Mutating a minibinder against a serine/threonine protein phosphatase

The target is a serine/threonine protein phosphatase from Alphaproteobacteria.

Target sequence: MDDGSLRIRDAILTHPGKVRSDNEDHVLARPEEGLWAVADGMGGHANGKWSSRTIVNALEAATLPADFAAASSAAAAAVHKANERIWLKAGGQPMGSTVVVLLLRERRFAVFWAGDSRCYLLRGGKLYQLTVDHSQVQEMVASGRLTAEEAENHPMAHVLSRAVGVGPQLELDAVSDEAKVGDVFLVCSDGLTRVIPDDELATILANGNPGAAVDSLVATCLERGAPDNVSVAVVACDETTLLALA

Starting binder sequence: RRRFSDEVGDIFYDNSMELAELLAKMPEEDSEAAQLRLLRLMQEVPPDDPEEFERALRDFMEELRR

Computed backbone of the complex, before any changes:
């Protein structure tokens, strides 16, 4: 048992929803590597599916060193490589994807993202959104043209300002901090967050059972009409048990 | 990270409500494709050239109207 290790439980689920004919989301779980990702493909049918799959495939194939900083760099490099592949494949056609990546190692976490797929942290009974949506309204807030309140109700609230594959260079935003016993992470596409408000997310995540949580989150979306693809990963951090006798 | 000039930002802001209306009239898949084309346009236009940006945005919005 590593003294700095957390015991990790996780679950993932993805569902096309009730309206879309295809599921253009892809979810990755590499719990042994401490890596999870959600990619929300865009551009319709084959283009969206290809884009999100390309991101997940690059992250799945990535060799992650044990060191937190090196693993973070390798995961980010995999996303940049996927950006190049999607950009070249598109040849000017509309294809791309969001991405959100959680890396959890050495009692640290890092989150990288492009687009409006999100990562949340539930800690001490409070839900924190770790990501900031790359949306046109958020750009307008940053430039002083809208207040945060005006952005919530703006008709462009869900129009992206950044995505993977739409240019030769991709800027990934990132945050990192200490991971603690009792932390629960939610990694998700916007098909979840457009349907379920933050206080309900917090309630569903609060019991700390990832399998039950992903089932409840997706079932709730389906009950409410699930107008878009919905994808979730839930990762719970427990105290490591040092029981050597069995 | 691309930082658009204040004038480019104003042009986008001034057209944002009409752009939102055009996108809202589309099926979801078409709206997503249009959003990706918008992102590509914003990557390709120099961030401090308001005349080129306004022309490109106007042309894009005309395409959406068809």
């Amino acid at each position: 048992m590593d003294d700095g290790s957390l015991r990790i439980r996780d679950a993932i689920l993805t569902h096309p929803g009730k309206v879309r004919s295809d599921n253009e989301d892809h979810v990755l779980a590499r719990p042994e590597e401490g890596l999870w990702a959600v990619a929300d493909g865009m551009g319709g049918h084959a283009n969206g599916k290809w884009s999100s799959r390309t991101i997940v495939n690059a992250l799945e194939a990535a060799t992650l060193p044990a060191d937190f900083a090196a693993a973070s760099s390798a995961a980010a490099a995999a996303v940049h490589k996927a950006n190049e592949r999607i950009w070249l494949k598109a040849g000017g056609q509309p294809m791309g994807s969001t991405v959100v990546v959680l890396l959890l190692r050495e009692r640290r976490f890092a989150v990288f993202w492009a687009g409006d797929s999100r990562c949340y942290l539930l800690r001490g009974g409070k839900l924190y959104q770790l990501t900031v949506d790359h949306s046109q309204v958020q750009e307008m807030v940053a430039s002083g043209r809208l207040t945060a309140e005006e952005a919530e109700n703006h008709p462009m609230a869900h129009v992206l300002s950044r995505a993977v594959g739409v240019g030769p260079q991709l800027e990934l935003d990132a945050v990192s901090d200490e991971a603690k016993v009792g932390d629960v992470f939610l990694v998700c596409s916007d098909g979840l967050t457009r349907v379920i408000p933050d206080d309900e997310l917090a309630t569903i995540l609060a019991n700390g059972n990832p399998g039950a949580a992903v089932d409840s989150l997706v079932a709730t979306c389906l009950e409410r009409g699930a107008p878009d693809n919905v994808s979730v990963a839930v990762v719970a951090c427990d105290e490591t048990t040092l029981l050597a006798l069995a | 990270r691309r930082r658009f000039s204040d004038e480019v930002g104003d042009i986008f802001y001034d057209n944002s409500m009409e752009l939102a209306e055009l996108l809202a009239k589309m099926p979801e898949e078409d709206s997503e494709a249009a959003q990706l084309r918008l992102l590509r346009l914003m990557q390709e236009v120099p961030p401090d050239d308001p005349e080129e940006f306004e022309r490109a945005l106007r042309d894009f919005m005309e395409e959406l109207r068809r």

All structures and binding outcomes here are computed predictions, not measurements.

The first mutant combines L19E in the binder's helix 1 with E29V and M42I in helix 2, and is predicted to bind far worse. L19 lay against target M156, E29 hydrogen-bonded to target H45, and binder M42 grazed target Q136. Putting a charge beside a methionine and removing a hydrogen bond could both hurt, but the mutant cannot be placed reliably, so the cause stays open.

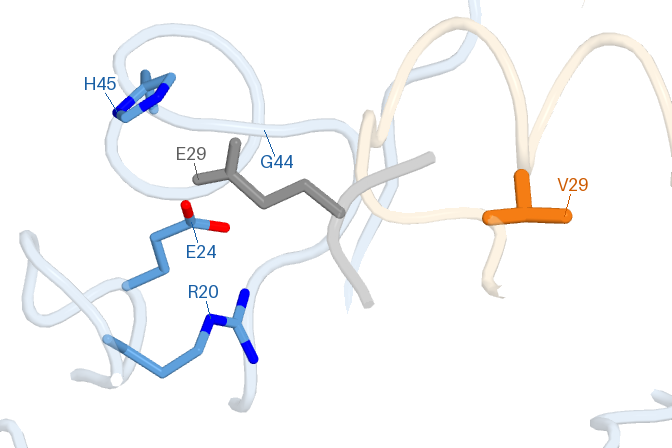
E29V, laid onto the starting design's pose, near target R20, E24, G44 and H45, with the old side chain gray, the new one orange and target residues blue. The close-ups each come from a single predicted structure, whose polar contacts are dashed; some don't hold up in repeat predictions, and the text doesn't count them.

L36V, in helix 2, is predicted to be tolerated. Valine reaches the same target M42, P94 and M95 as leucine, suggesting that a smaller hydrophobic side chain suffices here. With no gain, the starting binder remains the working design.

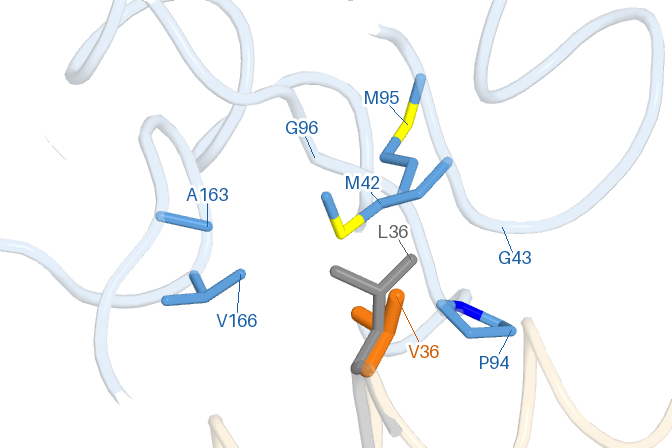
L36V among target M42, P94, M95 and V166.

Q35E, also in helix 2, leaves predicted binding about the same. Glutamate still touches target V159 but lacks the amide that can donate a hydrogen bond to the target's L160 backbone. That bond disappears and seems dispensable.

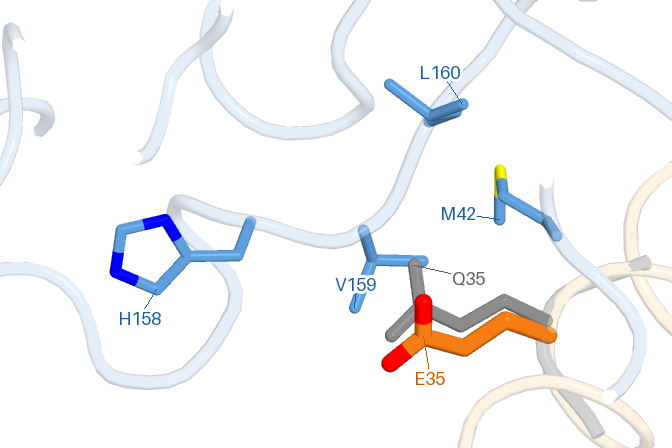
Q35E beside target H158, V159 and L160.

Together, E28A, A33M and R40M in helix 2 have a neutral predicted effect. A28 gives up contact with target R20 but escapes the like charge of D228. M33 adds target G43 to its P94 contact, while M40 leaves target W87 for Q93 and P94. Gains and losses may cancel.

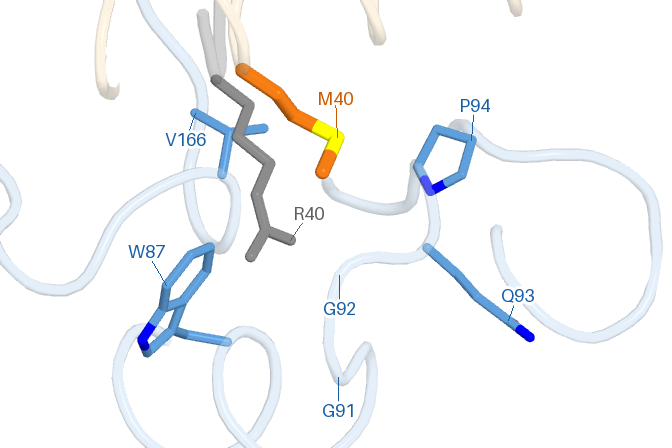
R40M near target W87, G92, Q93 and P94.

With E32Q in helix 2, predicted binding is essentially unchanged. Glutamine stays against target M42, losing the salt bridge to target R20 along with the repulsion from E24 and D228. A negative charge probably earns little in such mixed surroundings.

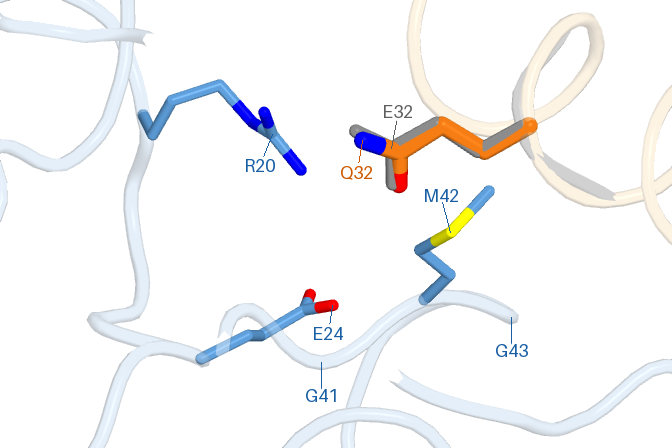
E32Q near target R20, E24 and M42.

R37P is predicted to impair binding. Arginine rested against target P94, whereas proline hardly reaches it, and binder A33 loses its P94 contact too. Proline cannot donate a backbone hydrogen bond, so it probably distorts helix 2.

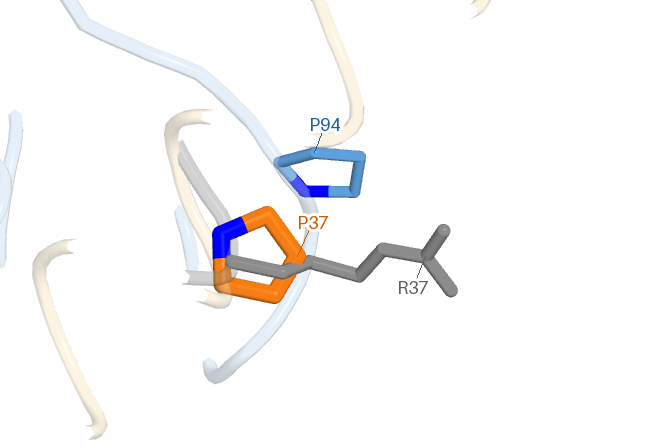
R37P beside target P94.

The predicted effect of E32D, A33V and L39Q, all in helix 2, is negative. The shorter D32 loses the salt bridge to target R20 and the contact with M42, while V33 adds target G43. Q39 keeps leucine's neighbors, target L160, S161, R162 and V166, and hydrogen-bonds to the A163 backbone. Burying a polar amide there may cost more than that bond returns, though no single mutation can be blamed.

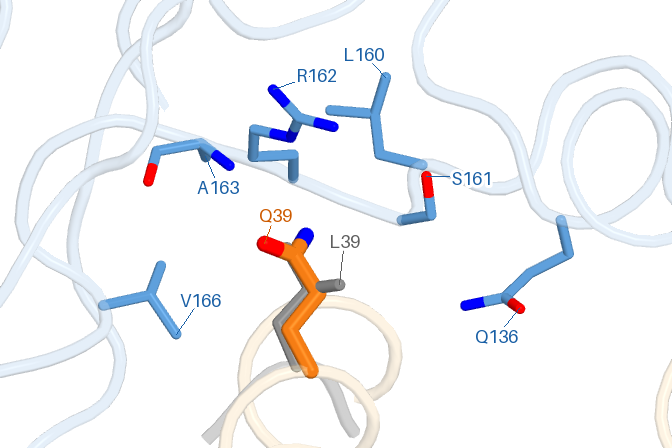
L39Q among target L160, S161, R162, A163 and V166.

A mutant with G9Q and F12L in helix 1 and L39Y in helix 2 is far inferior by the score. Q9 makes fuller contact with target R145, but L12 keeps only M140, losing target Q136 and M156. Y39 trades target L160 for A163. Either the lost ring at 12 or the added ring at 39 could be responsible.

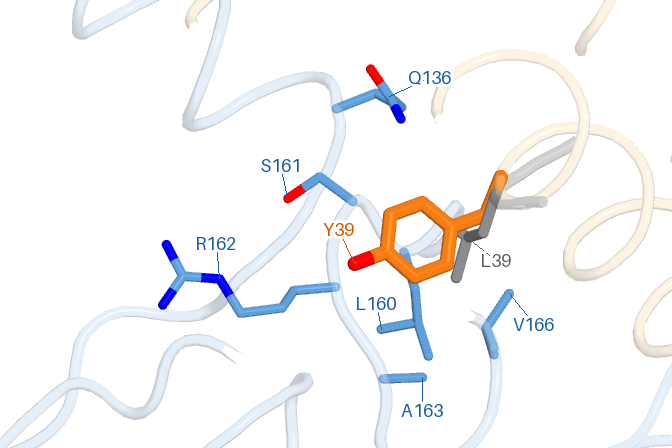
L39Y among target L160, S161, R162, A163 and V166.

Y13A, in helix 1, is predicted to be tolerated. Tyrosine covered target M140, R145 and L146, while alanine only brushes the first two. The contacts do not explain why this loss costs so little.

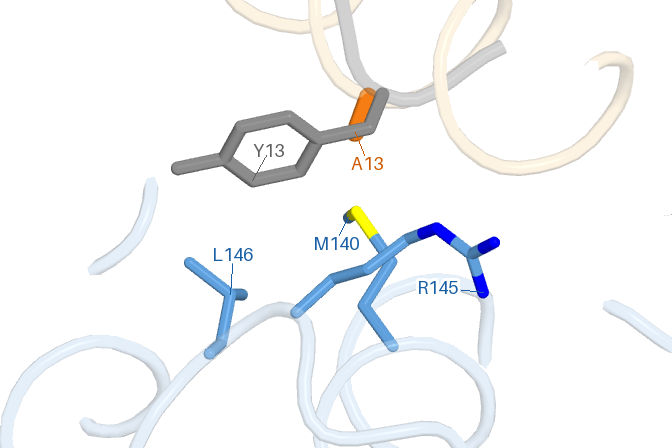
Y13A facing target M140, R145 and L146.

Combining E32N, L36W and L39W in helix 2 is predicted to be severely damaging. The change at 32 removes the charge that paired with target R20, and large indole rings replace the leucines facing target M95 and L160. Crowding is plausible, but there is no dependable model of this complex to confirm it.

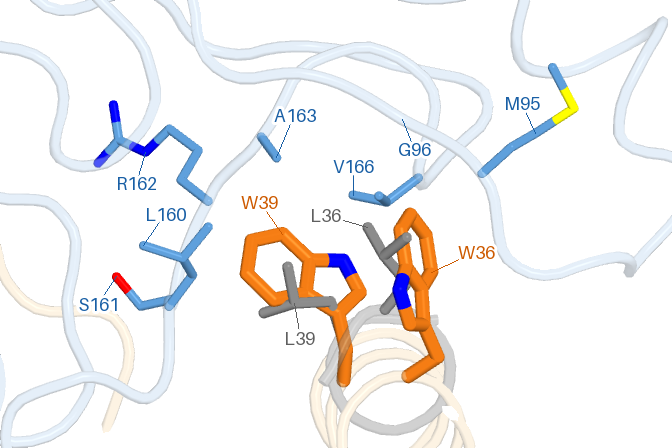
L39W and L36W near target M95, G96, L160, R162 and V166.

L39F alone is predicted to bind far worse. Like tyrosine, phenylalanine loses target L160 and picks up A163. Since it is hydrophobic and is the only mutation, the likely problem is shape: this site seems too tight for a rigid ring. That could also account for much of the loss in the tyrosine and tryptophan mutants.

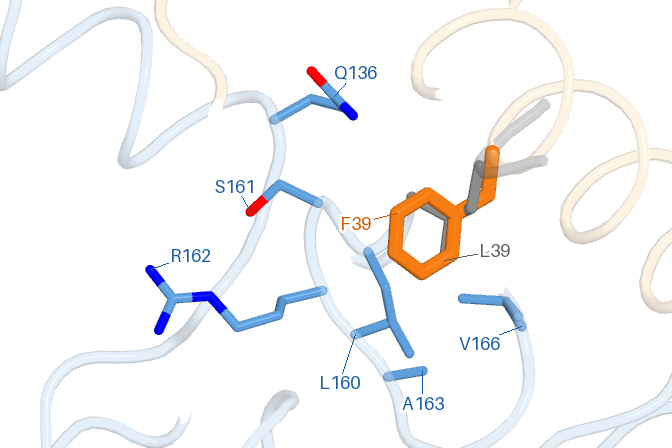
L39F among target L160, S161, R162, A163 and V166.

L39I is predicted to improve binding. Isoleucine keeps target L160, S161, R162 and V166, while binder L38 gains target Q136 and binder R40 loses target G92. It has leucine's size but branches closer to the backbone, which may seat helix 2 more snugly. This mutant becomes the working design.

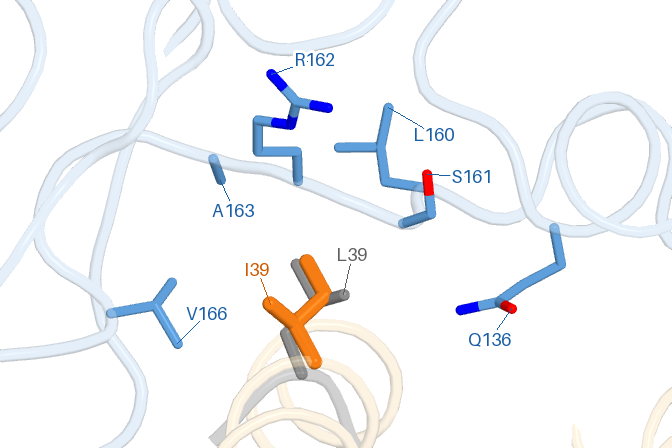
L39I among target Q136, L160, S161, R162 and V166.

Y13F makes no appreciable predicted difference. The ring still lies against target M140, R145 and L146, so the hydroxyl appears unnecessary, consistent with the tolerance for alanine. The working design keeps tyrosine.

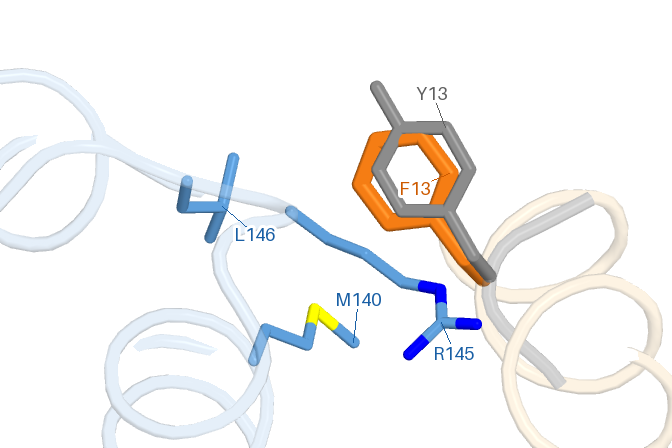
Y13F facing target M140, R145 and L146.

For E32F, Q35R and R40I in helix 2, the predicted effect is strongly negative. F32 loses the salt bridge to target R20 and the contact with M42. R35 loses the hydrogen bond to the target's L160 backbone, and I40 leaves target W87 and scarcely reaches V166. Earlier mutants gave up the salt bridge, the hydrogen bond or W87 without penalty, so the new bulk or the accumulated losses may be the problem.

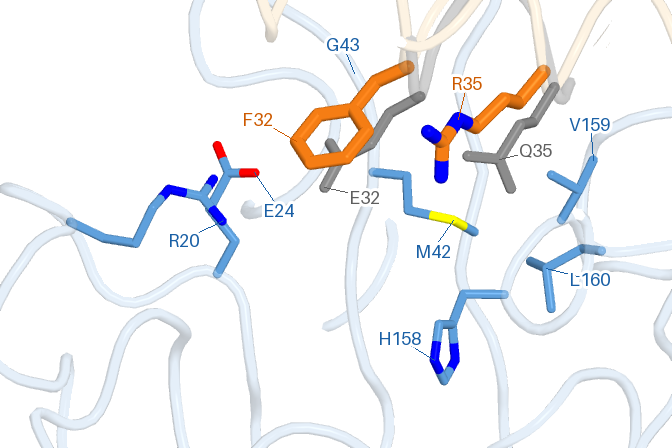
E32F and Q35R near target R20, E24, M42, V159 and L160.

L36M, I39W and Q43S, again in helix 2, are predicted to impair binding greatly. M36 preserves leucine's contacts, and S43 drops only glancing ones with target V166 and G167. W39 loses target R162, and binder R1 loses its salt bridge to target E139. Given the result for L39F, tryptophan is the main suspect.

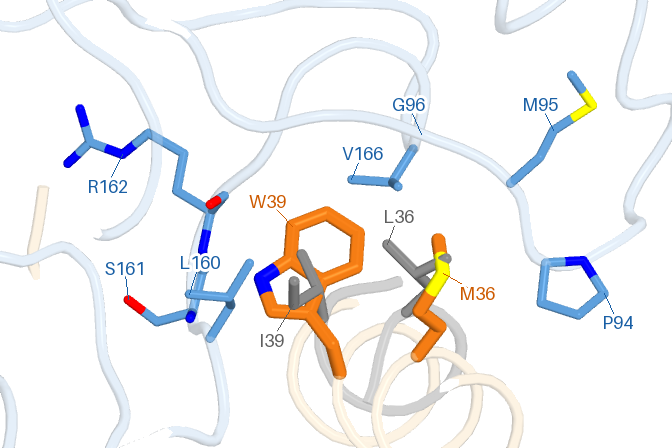
L36M and I39W near target P94, M95, L160, R162 and V166.

The mutant with G9Q and A20G in helix 1 and E28R in helix 2 is superior by the score. Glycine 9 offered target R145 only a backbone hydrogen bond, whereas Q9 rests against it and hydrogen-bonds to both R145 and S143. G20 largely withdraws from target P155 and M156, and binder S16 gains a hydrogen bond to target H154.

At 28, the charge reversal exchanges a salt bridge with target R20 for one with D228, formerly a like-charged neighbor, and adds a hydrogen bond to the target's P227 backbone. R28 now sits near the positive R20, which also loses its bridge to binder E32. The new polar contacts may outweigh these costs, but the credit cannot be divided. All three mutations enter the working design.

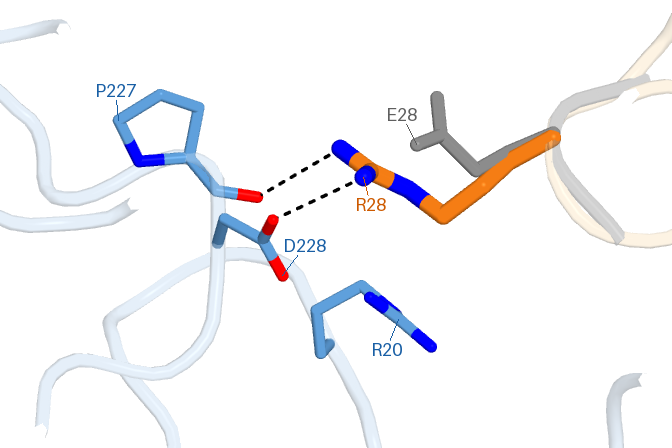
E28R near target R20, P227 and D228.

M17Y, in helix 1, is level with the working design by the score. Tyrosine touches target H154 and P155 just as methionine does, so the ring seems to add nothing, and methionine stays.

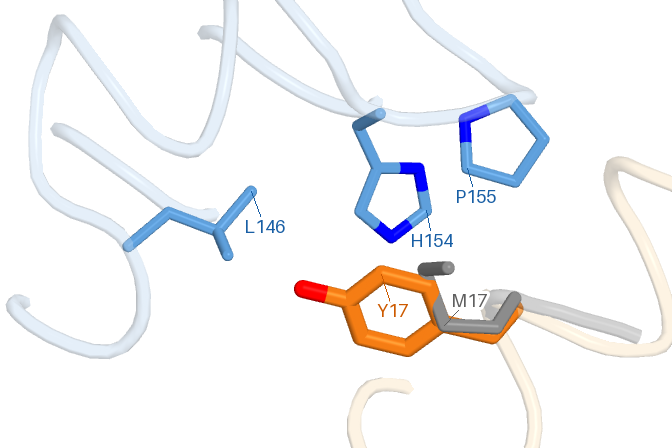
M17Y beside target H154 and P155.

The best design overall carries G9Q, A20G, E28R and L39I, and is predicted to bind far better than the start, with a confidently modelled interface.

Final binder sequence: RRRFSDEVQDIFYDNSMELGELLAKMPREDSEAAQLRLIRLMQEVPPDDPEEFERALRDFMEELRR

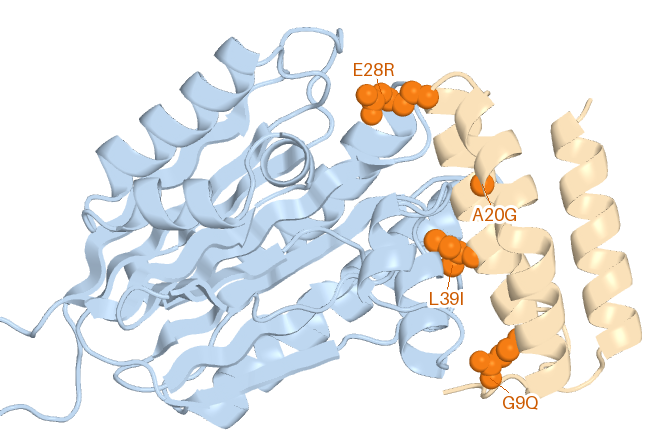
The whole final complex, with the target pale blue, the binder pale orange and side chains that differ from the start as orange spheres.

The predictions favor a compact aliphatic side chain at binder position 39, against target L160, S161, R162 and V166, with isoleucine ahead of leucine. Nearby, position 36 accepts leucine or valine against target M42, P94 and M95. On helix 1, F12 and L19 cover the hydrophobic surface around target M156 and seem worth keeping, although neither was changed alone. Positions 13 and 17 are more forgiving, and 32 and 35 each accept glutamate or glutamine.

Among polar contacts, the predictions favor glutamine at 9, toward target S143 and R145, and arginine at 28, toward target P227 and D228, as a set with glycine at 20. They most clearly disfavor an aromatic ring at 39, followed by proline at 37 within helix 2.